The target was a type II toxin-antitoxin system RelE/ParE family toxin from Lactobacillaceae.

Target sequence: MIAYMLSLSMKRVQFIFDKNSDGDSDFADFLDSVPKKERTKLVSVIQKIQEVGLQEAFKMQWAAKLEDNLYEIRTRIGKEYLRGIYFHLEENQYVITHGFKKKTNKTPLKELDRGRQRRDRFMENNN

Starting sequence of the 64-residue minibinder: MTEERRLERRLYILNNQYLQAAVHAEGLEPADGGGPSPEEIAAFERVDAIYEAIRQTEAQLRAL

Here is the predicted structure of the unmutated complex.
Amino acid sequence: MIAYMLSLSMKRVQFIFDKNSDGDSDFADFLDSVPKKERTKLVSVIQKIQEVGLQEAFKMQWAAKLEDNLYEIRTRIGKEYLRGIYFHLEENQYVITHGFKKKTNKTPLKELDRGRQRRDRFMENNN
Amino acid sequence: MTEERRLERRLYILNNQYLQAAVHAEGLEPADGGGPSPEEIAAFERVDAIYEAIRQTEAQLRAL
């Protein structure tokens, strides 16, 4: 199981991986499921966002808003488009619900539904 | 210091190293007109080694 928390002190933004009741993370499982170059690319983008903040990330198109309090981290390597769905928890803390490979320009409805369900579950249990 | 806290500290250090190695390796994008340079190959090997160390440390924590 990959580490669930990409923690470094003095970050502008902190991403946390959502966990189910068994302690597993859908995002960690996604990272394990992809080739190492794809994993490395997505993790590097996440780290860059944590260092520079979301205003800069939106300008650079490393992140995009999907709907109210639901966003995606975006990166590309070759013909593969990688996405991580996240939401804002509080202060500088954001929660990544899961990841997927995108095959079209539009985020699939099932991935939006999955993100909403994980966000709502998280908020009910913690906020 | 307990073994659990020692392994947790090790994971913290490894995760920080992993993040830095990932950014470095990504910054060495494949050279135009050829295959990966020796520098890029070494950078990705380091990323892999750190990732494996994280997985092993997590397994050790789980076994406690």

All structures and binding outcomes described here were predicted by computation, and none was measured.

Following G35K, predicted binding to the target was enhanced. Binder position 35 lay in the loop between the two helices, where neither glycine nor lysine kept up a contact with the target. Replacing glycine can restrict a loop's flexibility, but the contacts did not explain the gain. This variant became the parent sequence, the best design so far and the basis for further edits.

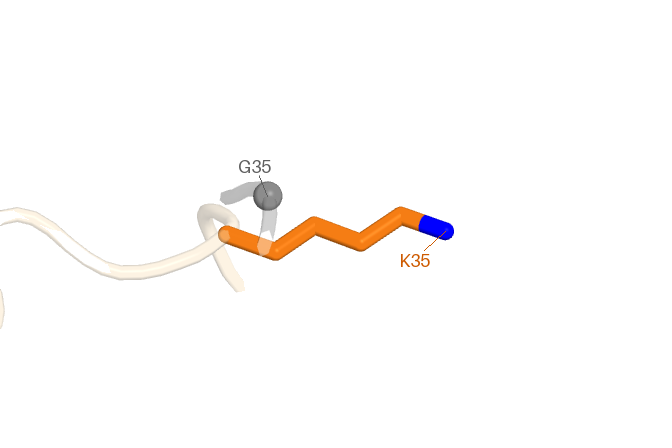
G35K is shown with no target residue close enough to draw; close-ups use gray for the old side chain, orange for the new and blue for the target. Only one of the repeated predictions is pictured each time, with dashes for its possible hydrogen bonds; the text follows the consensus of the predictions, so the two can differ.

Put simply, V47Q made the binder stick far less tightly in the prediction. Val47, on binder helix 2, had rested against target Thr40, and with glutamine the binder could not be placed reliably. A longer, polar side chain probably fitted poorly where a compact hydrophobic one had met the threonine. Val47 was kept.

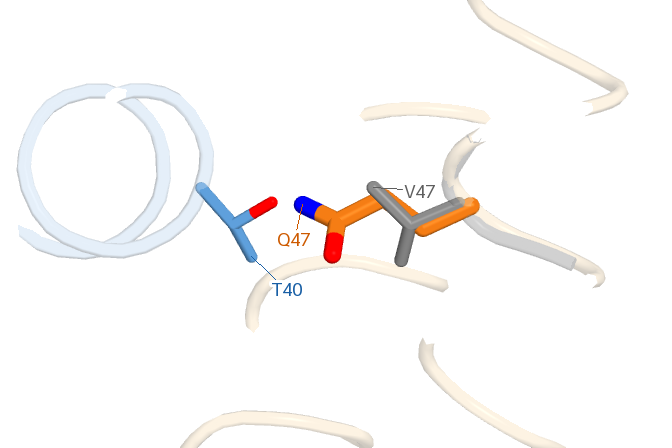
V47Q is shown beside target Thr40, with the variant laid onto the parent's pose.

Applied to the parent sequence, F44N disfavored predicted binding. The ring of Phe44, on binder helix 2, had lain against target Lys37 and Thr40, whereas asparagine only grazed Thr40. An aromatic ring can cover a lysine's hydrocarbon stem and a threonine's methyl group, and the small amide presumably could not replace that surface. The edit was dropped.

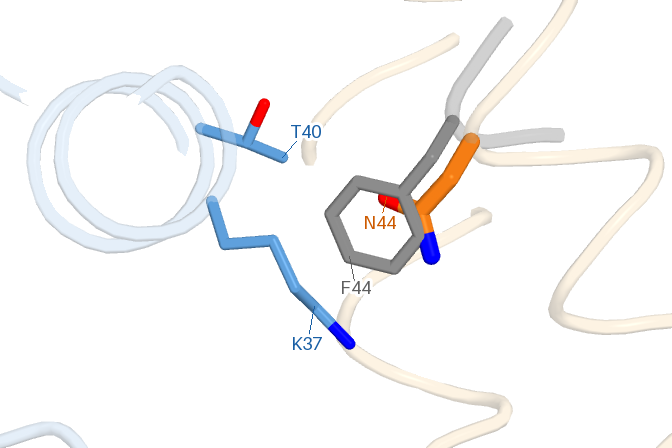
F44N is shown with target Lys37 and Thr40.

Following E8K+L19Y+Y51F, computed binding was greatly reduced. On the binder, Glu8 of helix 1 had made no lasting contact, Leu19 of the same helix had met target Gln47, and Tyr51 of helix 2 had lain against target Arg39. The variant gave no dependable complex. The charge reversal, the added bulk and the lost hydroxyl could not be judged separately, and none was retained.

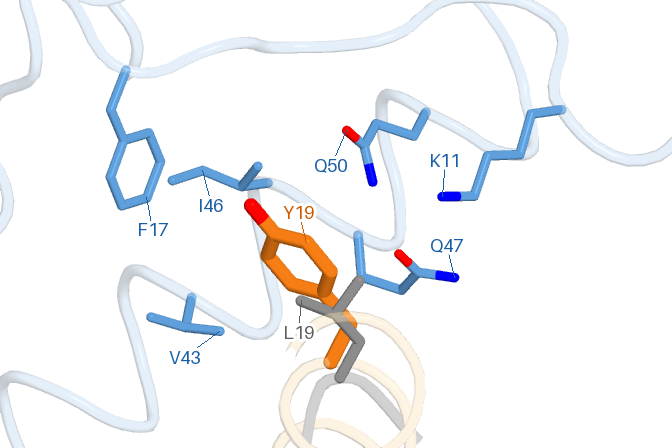
L19Y is shown among target Lys11, Phe17, Val43, Ile46, Gln47 and Gln50.

In short, E26V was predicted to make the binder stick far more tightly. Glu26, on binder helix 1, had touched target Lys41 and Ser44 and formed a salt bridge with the lysine. Valine gave up the bridge, kept both neighbors and also reached target Thr40. Exposed salt bridges often contribute little because water competes for both charges, so compact nonpolar packing may have been worth more here. E26V joined G35K in the parent sequence.

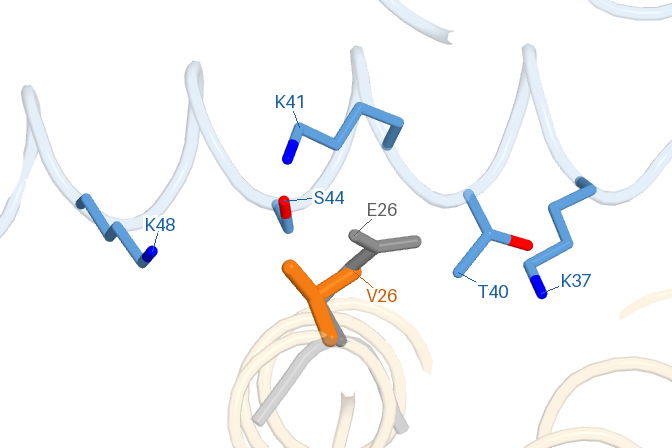
E26V is shown with target Lys37, Thr40, Lys41, Ser44 and Lys48.

Applied to the parent sequence, R62K was roughly neutral for predicted binding. Arg62, near the end of binder helix 2, had no persistent partner, and lysine only brushed target Asp24. Exchanging one positive side chain for another at the margin of the interface apparently mattered little, and Arg62 stayed.

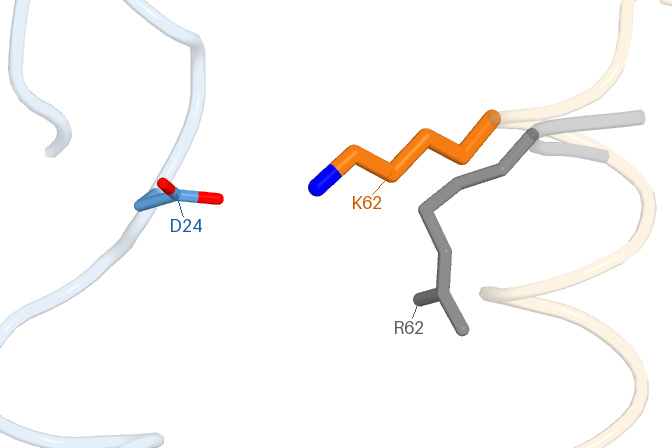
R62K is shown near target Asp24.

Following Y12W+Y18L+E29G, modelled binding fell sharply. On binder helix 1, Tyr12 had no regular contact and Tyr18 had leaned on target Val43, while Glu29 in the loop had formed a salt bridge with target Lys37. No trustworthy arrangement emerged for the variant. Losing the ring at position 18 or the charge at position 29 could have been responsible, but neither was tested alone. The parent sequence was unchanged.

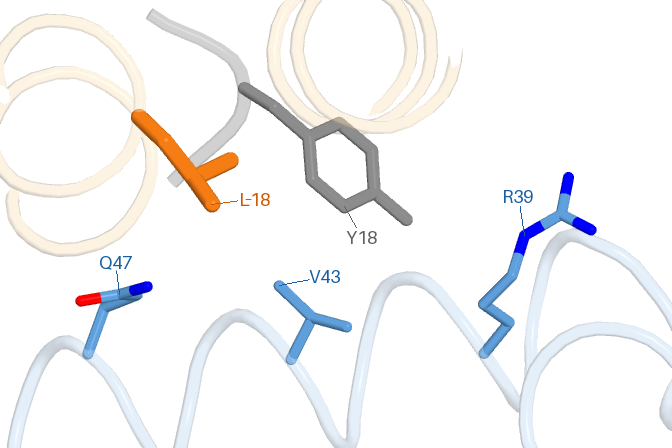
Y18L is shown with target Arg39, Val43 and Gln47.

Put simply, L19I+E29Y+E40D made the predicted hold on the target much looser. Binder Leu19 had contacted target Gln47, binder Glu29 had paired with target Lys37, and Glu40 of binder helix 2 had just reached that same lysine. The variant's placement was uncertain. Removal of the loop's salt bridge was again a possible cause, as was the branching of isoleucine close to the helix backbone. All three edits were discarded.

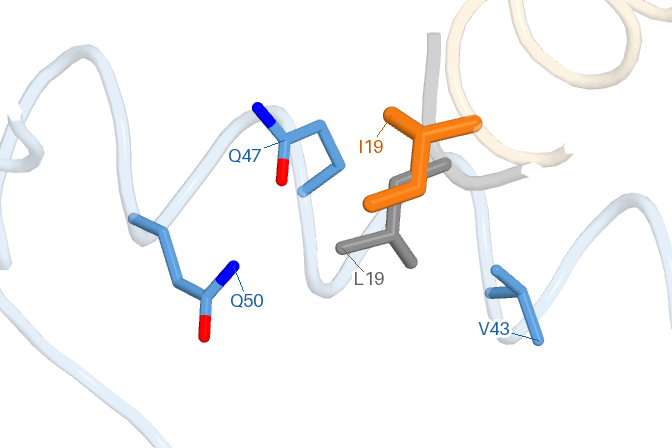
L19I is shown with target Val43, Gln47 and Gln50.

Applied to the parent sequence, Y51I strongly disfavored computed binding. Binder Tyr51 had made a hydrogen bond to target Asp32 while lying against target Arg39, and with isoleucine no convincing complex was obtained. Isoleucine offers neither a hydroxyl for the aspartate nor a flat ring for the arginine, which suggested that hydrophobicity alone was insufficient here. Tyr51 was retained.

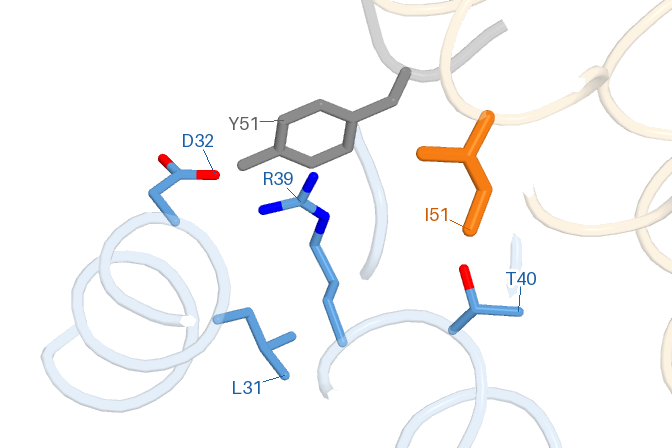
Y51I is shown with target Leu31, Asp32, Arg39 and Thr40.

Following A22T, predicted binding was much reduced. The methyl group of Ala22, on binder helix 1, had sat against target Ser44, and the threonine variant could not be positioned with confidence. Alanine lets two helices approach closely, so even a modestly larger, branched side chain may have held them apart. The parent sequence kept its alanine.

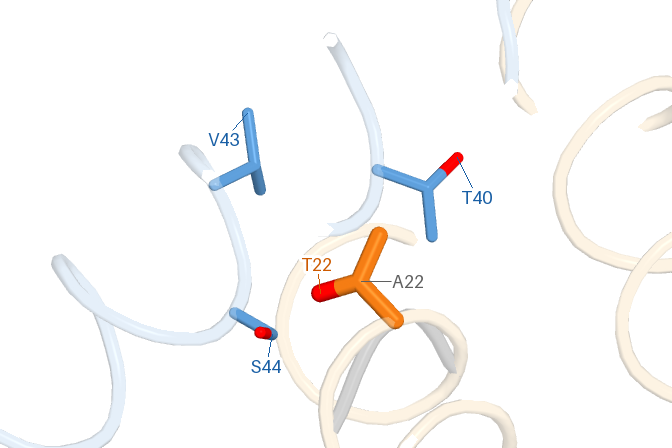
A22T is shown with target Thr40, Val43 and Ser44, with the variant superimposed on the parent's pose.

In plain terms, N16R+E40F+D48H was predicted to make the binder stick far less tightly. Asn16 of binder helix 1 had only skimmed target Lys11, as binder Glu40 had target Lys37. Asp48, on binder helix 2, had both packed against target Lys36 and formed a salt bridge with it. The variant had no reliable binding mode. Removing acids and adding arginine opposite these lysines plausibly spoiled the charge match, although no single edit could be blamed. None was carried forward.

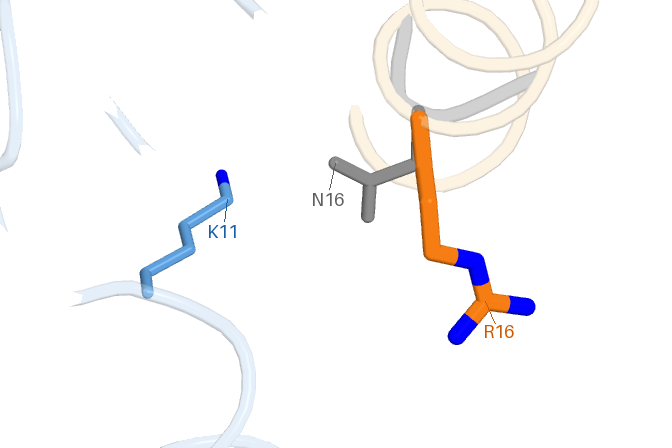
N16R is shown near target Lys11, with the variant laid onto the parent's pose.

Introduced into the parent sequence, A22Y heavily disfavored modelled binding. Where binder Ala22 had fitted against target Ser44, tyrosine left the complex poorly defined. Together with the threonine result, this suggested that the position had little room for anything beyond a methyl group. The edit was set aside.

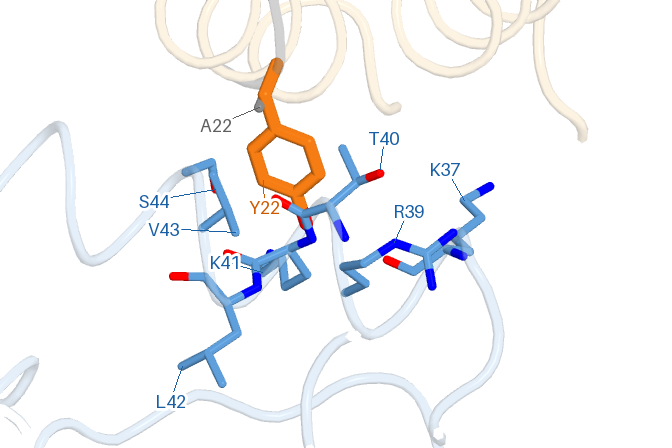
A22Y is shown on the parent's pose, among target residues including Thr40, Lys41, Val43 and Ser44.

Following V23T, computed binding dropped steeply. Val23, on binder helix 1, had nestled among target Ser44, Gln47 and Lys48. Threonine made only glancing contact with Ser44 and Gln47, and the neighboring binder Ala22 lost its packing against Ser44. Because threonine has nearly the shape of valine, with a hydroxyl in place of a methyl, the result pointed to a need for nonpolar character at this position. Val23 remained.

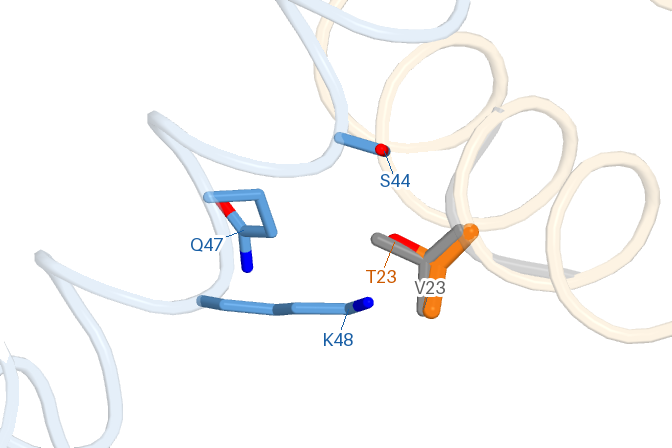
V23T is shown with target Ser44, Gln47 and Lys48.

Put simply, Y18Q+V26Y+E29S made the binder stick much less tightly in the model. Binder Tyr18 had met target Val43, binder Val26 had fitted against target Thr40, Lys41 and Ser44, and binder Glu29 had bridged to target Lys37. The prediction did not settle on a placement for the variant. Lost aromatic packing, crowding at position 26 and the missing charge were all plausible contributors, and the set was not adopted.

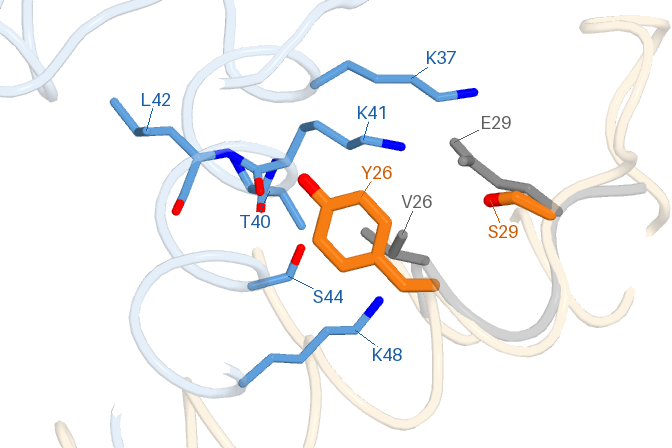
V26Y+E29S is shown on the parent's pose, with target residues including Lys37, Thr40, Lys41 and Ser44.

Applied to the parent sequence, L19F+Q20R+E58K favored predicted binding. Binder Leu19 had packed only against target Gln47, whereas phenylalanine also reached the hydrophobic target residues Phe17, Val43 and Ile46. Binder Ala22 gained a contact with Val43 as well. Also on helix 1, binder Gln20 gave up a hydrogen bond to target Glu51, and its replacement arginine merely grazed Gln47. On binder helix 2, Glu58 had no stable partner in this parent, and lysine lightly touched target Ala28. Broader hydrophobic packing by Phe19 seemed the likeliest explanation, but no variant isolated it. All three edits entered the parent sequence.

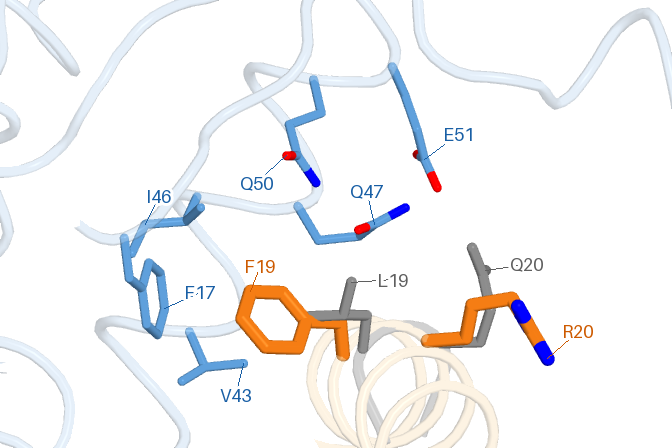
L19F+Q20R is shown with target Phe17, Val43, Ile46, Gln47, Gln50 and Glu51.

Following V47Y, expected binding was greatly reduced. Tyrosine at binder position 47 still lay against target Thr40, as valine had, but contacts shifted elsewhere. Binder Val26 picked up target Thr40 and binder Glu40 formed a salt bridge with target Lys37, while binder Tyr18 lost its contact with target Arg39. These exchanges did not readily explain so large a loss. Since glutamine had also fared badly, the site probably suited a compact nonpolar residue, and valine was kept.

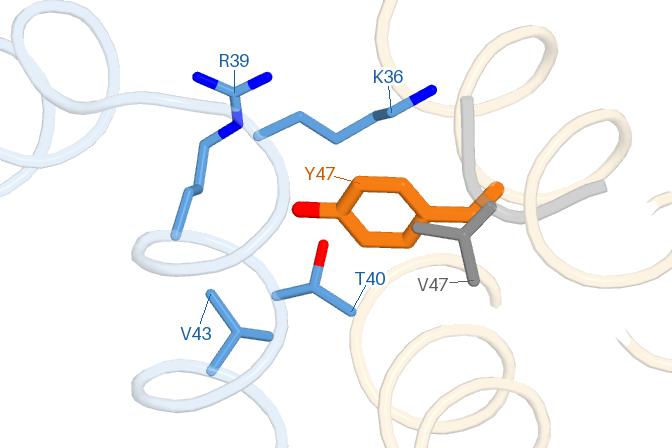
V47Y is shown with target Lys36, Arg39, Thr40 and Val43.

In short, A22T+F44W+R55L was predicted to make the binder stick less tightly. The binder sat differently on the target. Its residue 22 went from touching target Val43 and Ser44 to touching Thr40 and Ser44, and its residue 44 left target Lys37 and Thr40 for Lys41. Arg55, on binder helix 2, had formed a salt bridge with target Asp32, whereas leucine found no consistent partner. Added bulk and the lost charge pair may both have encouraged the shift. The edits were not kept.

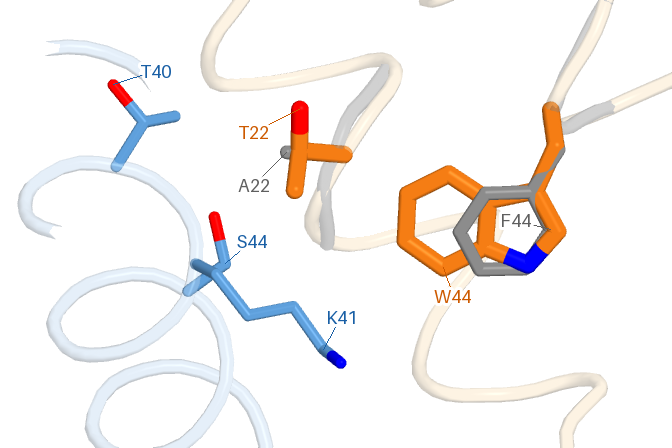
A22T+F44W is shown with target Thr40, Lys41 and Ser44, with the parent binder laid onto the new pose.

The best design overall carried L19F+Q20R+E26V+G35K+E58K. It was predicted to bind far better than the starting sequence, and its interface was modelled with confidence.

Final sequence: MTEERRLERRLYILNNQYFRAAVHAVGLEPADGGKPSPEEIAAFERVDAIYEAIRQTKAQLRAL

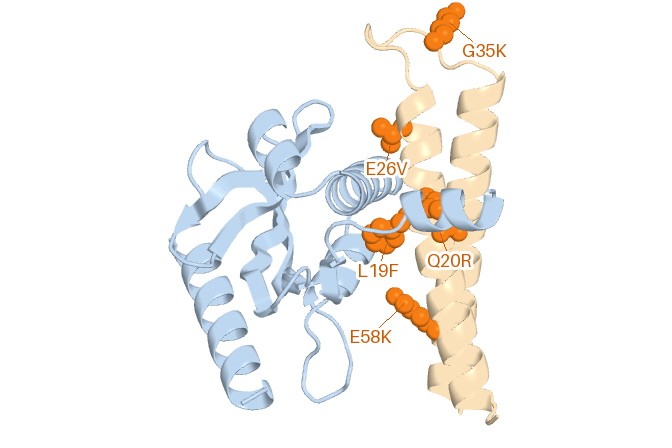
The whole final complex is shown with the target in pale blue, the binder in pale orange and the side chains that differ from the start as orange spheres.

Against this largely helical site, the predictions favored a binder with a closely fitted nonpolar center. On binder helix 1, that meant aromatic Tyr18 against target Arg39 and Val43, and Phe19 against target Phe17, Val43, Ile46 and Gln47, although both positions were only varied alongside others. It also meant a very small Ala22 opposite target Val43 and Ser44, with compact, nonpolar Val23 and Val26 around the same serine. On binder helix 2, the predictions favored aromatic Phe44 over target Lys37 and Thr40, compact Val47 against Thr40, and Tyr51, which combined packing on target Arg39 with a hydrogen bond to target Asp32.

Around that center, the favored design paired binder Glu29 with target Lys37, binder Asp48 with target Lys36, and binder Arg55 with target Asp32. Variants that removed these charges fared worse, though always with other edits present, whereas at binder position 26 valine was preferred to a salt-bridging glutamate. Lysine was favored over glycine at binder position 35 for no reason evident in the contacts. The changes to the binder that the predictions most clearly disfavored were extra bulk at positions 22 and 47, polar replacements at positions 23, 44 and 47, and an aliphatic residue in place of Tyr51.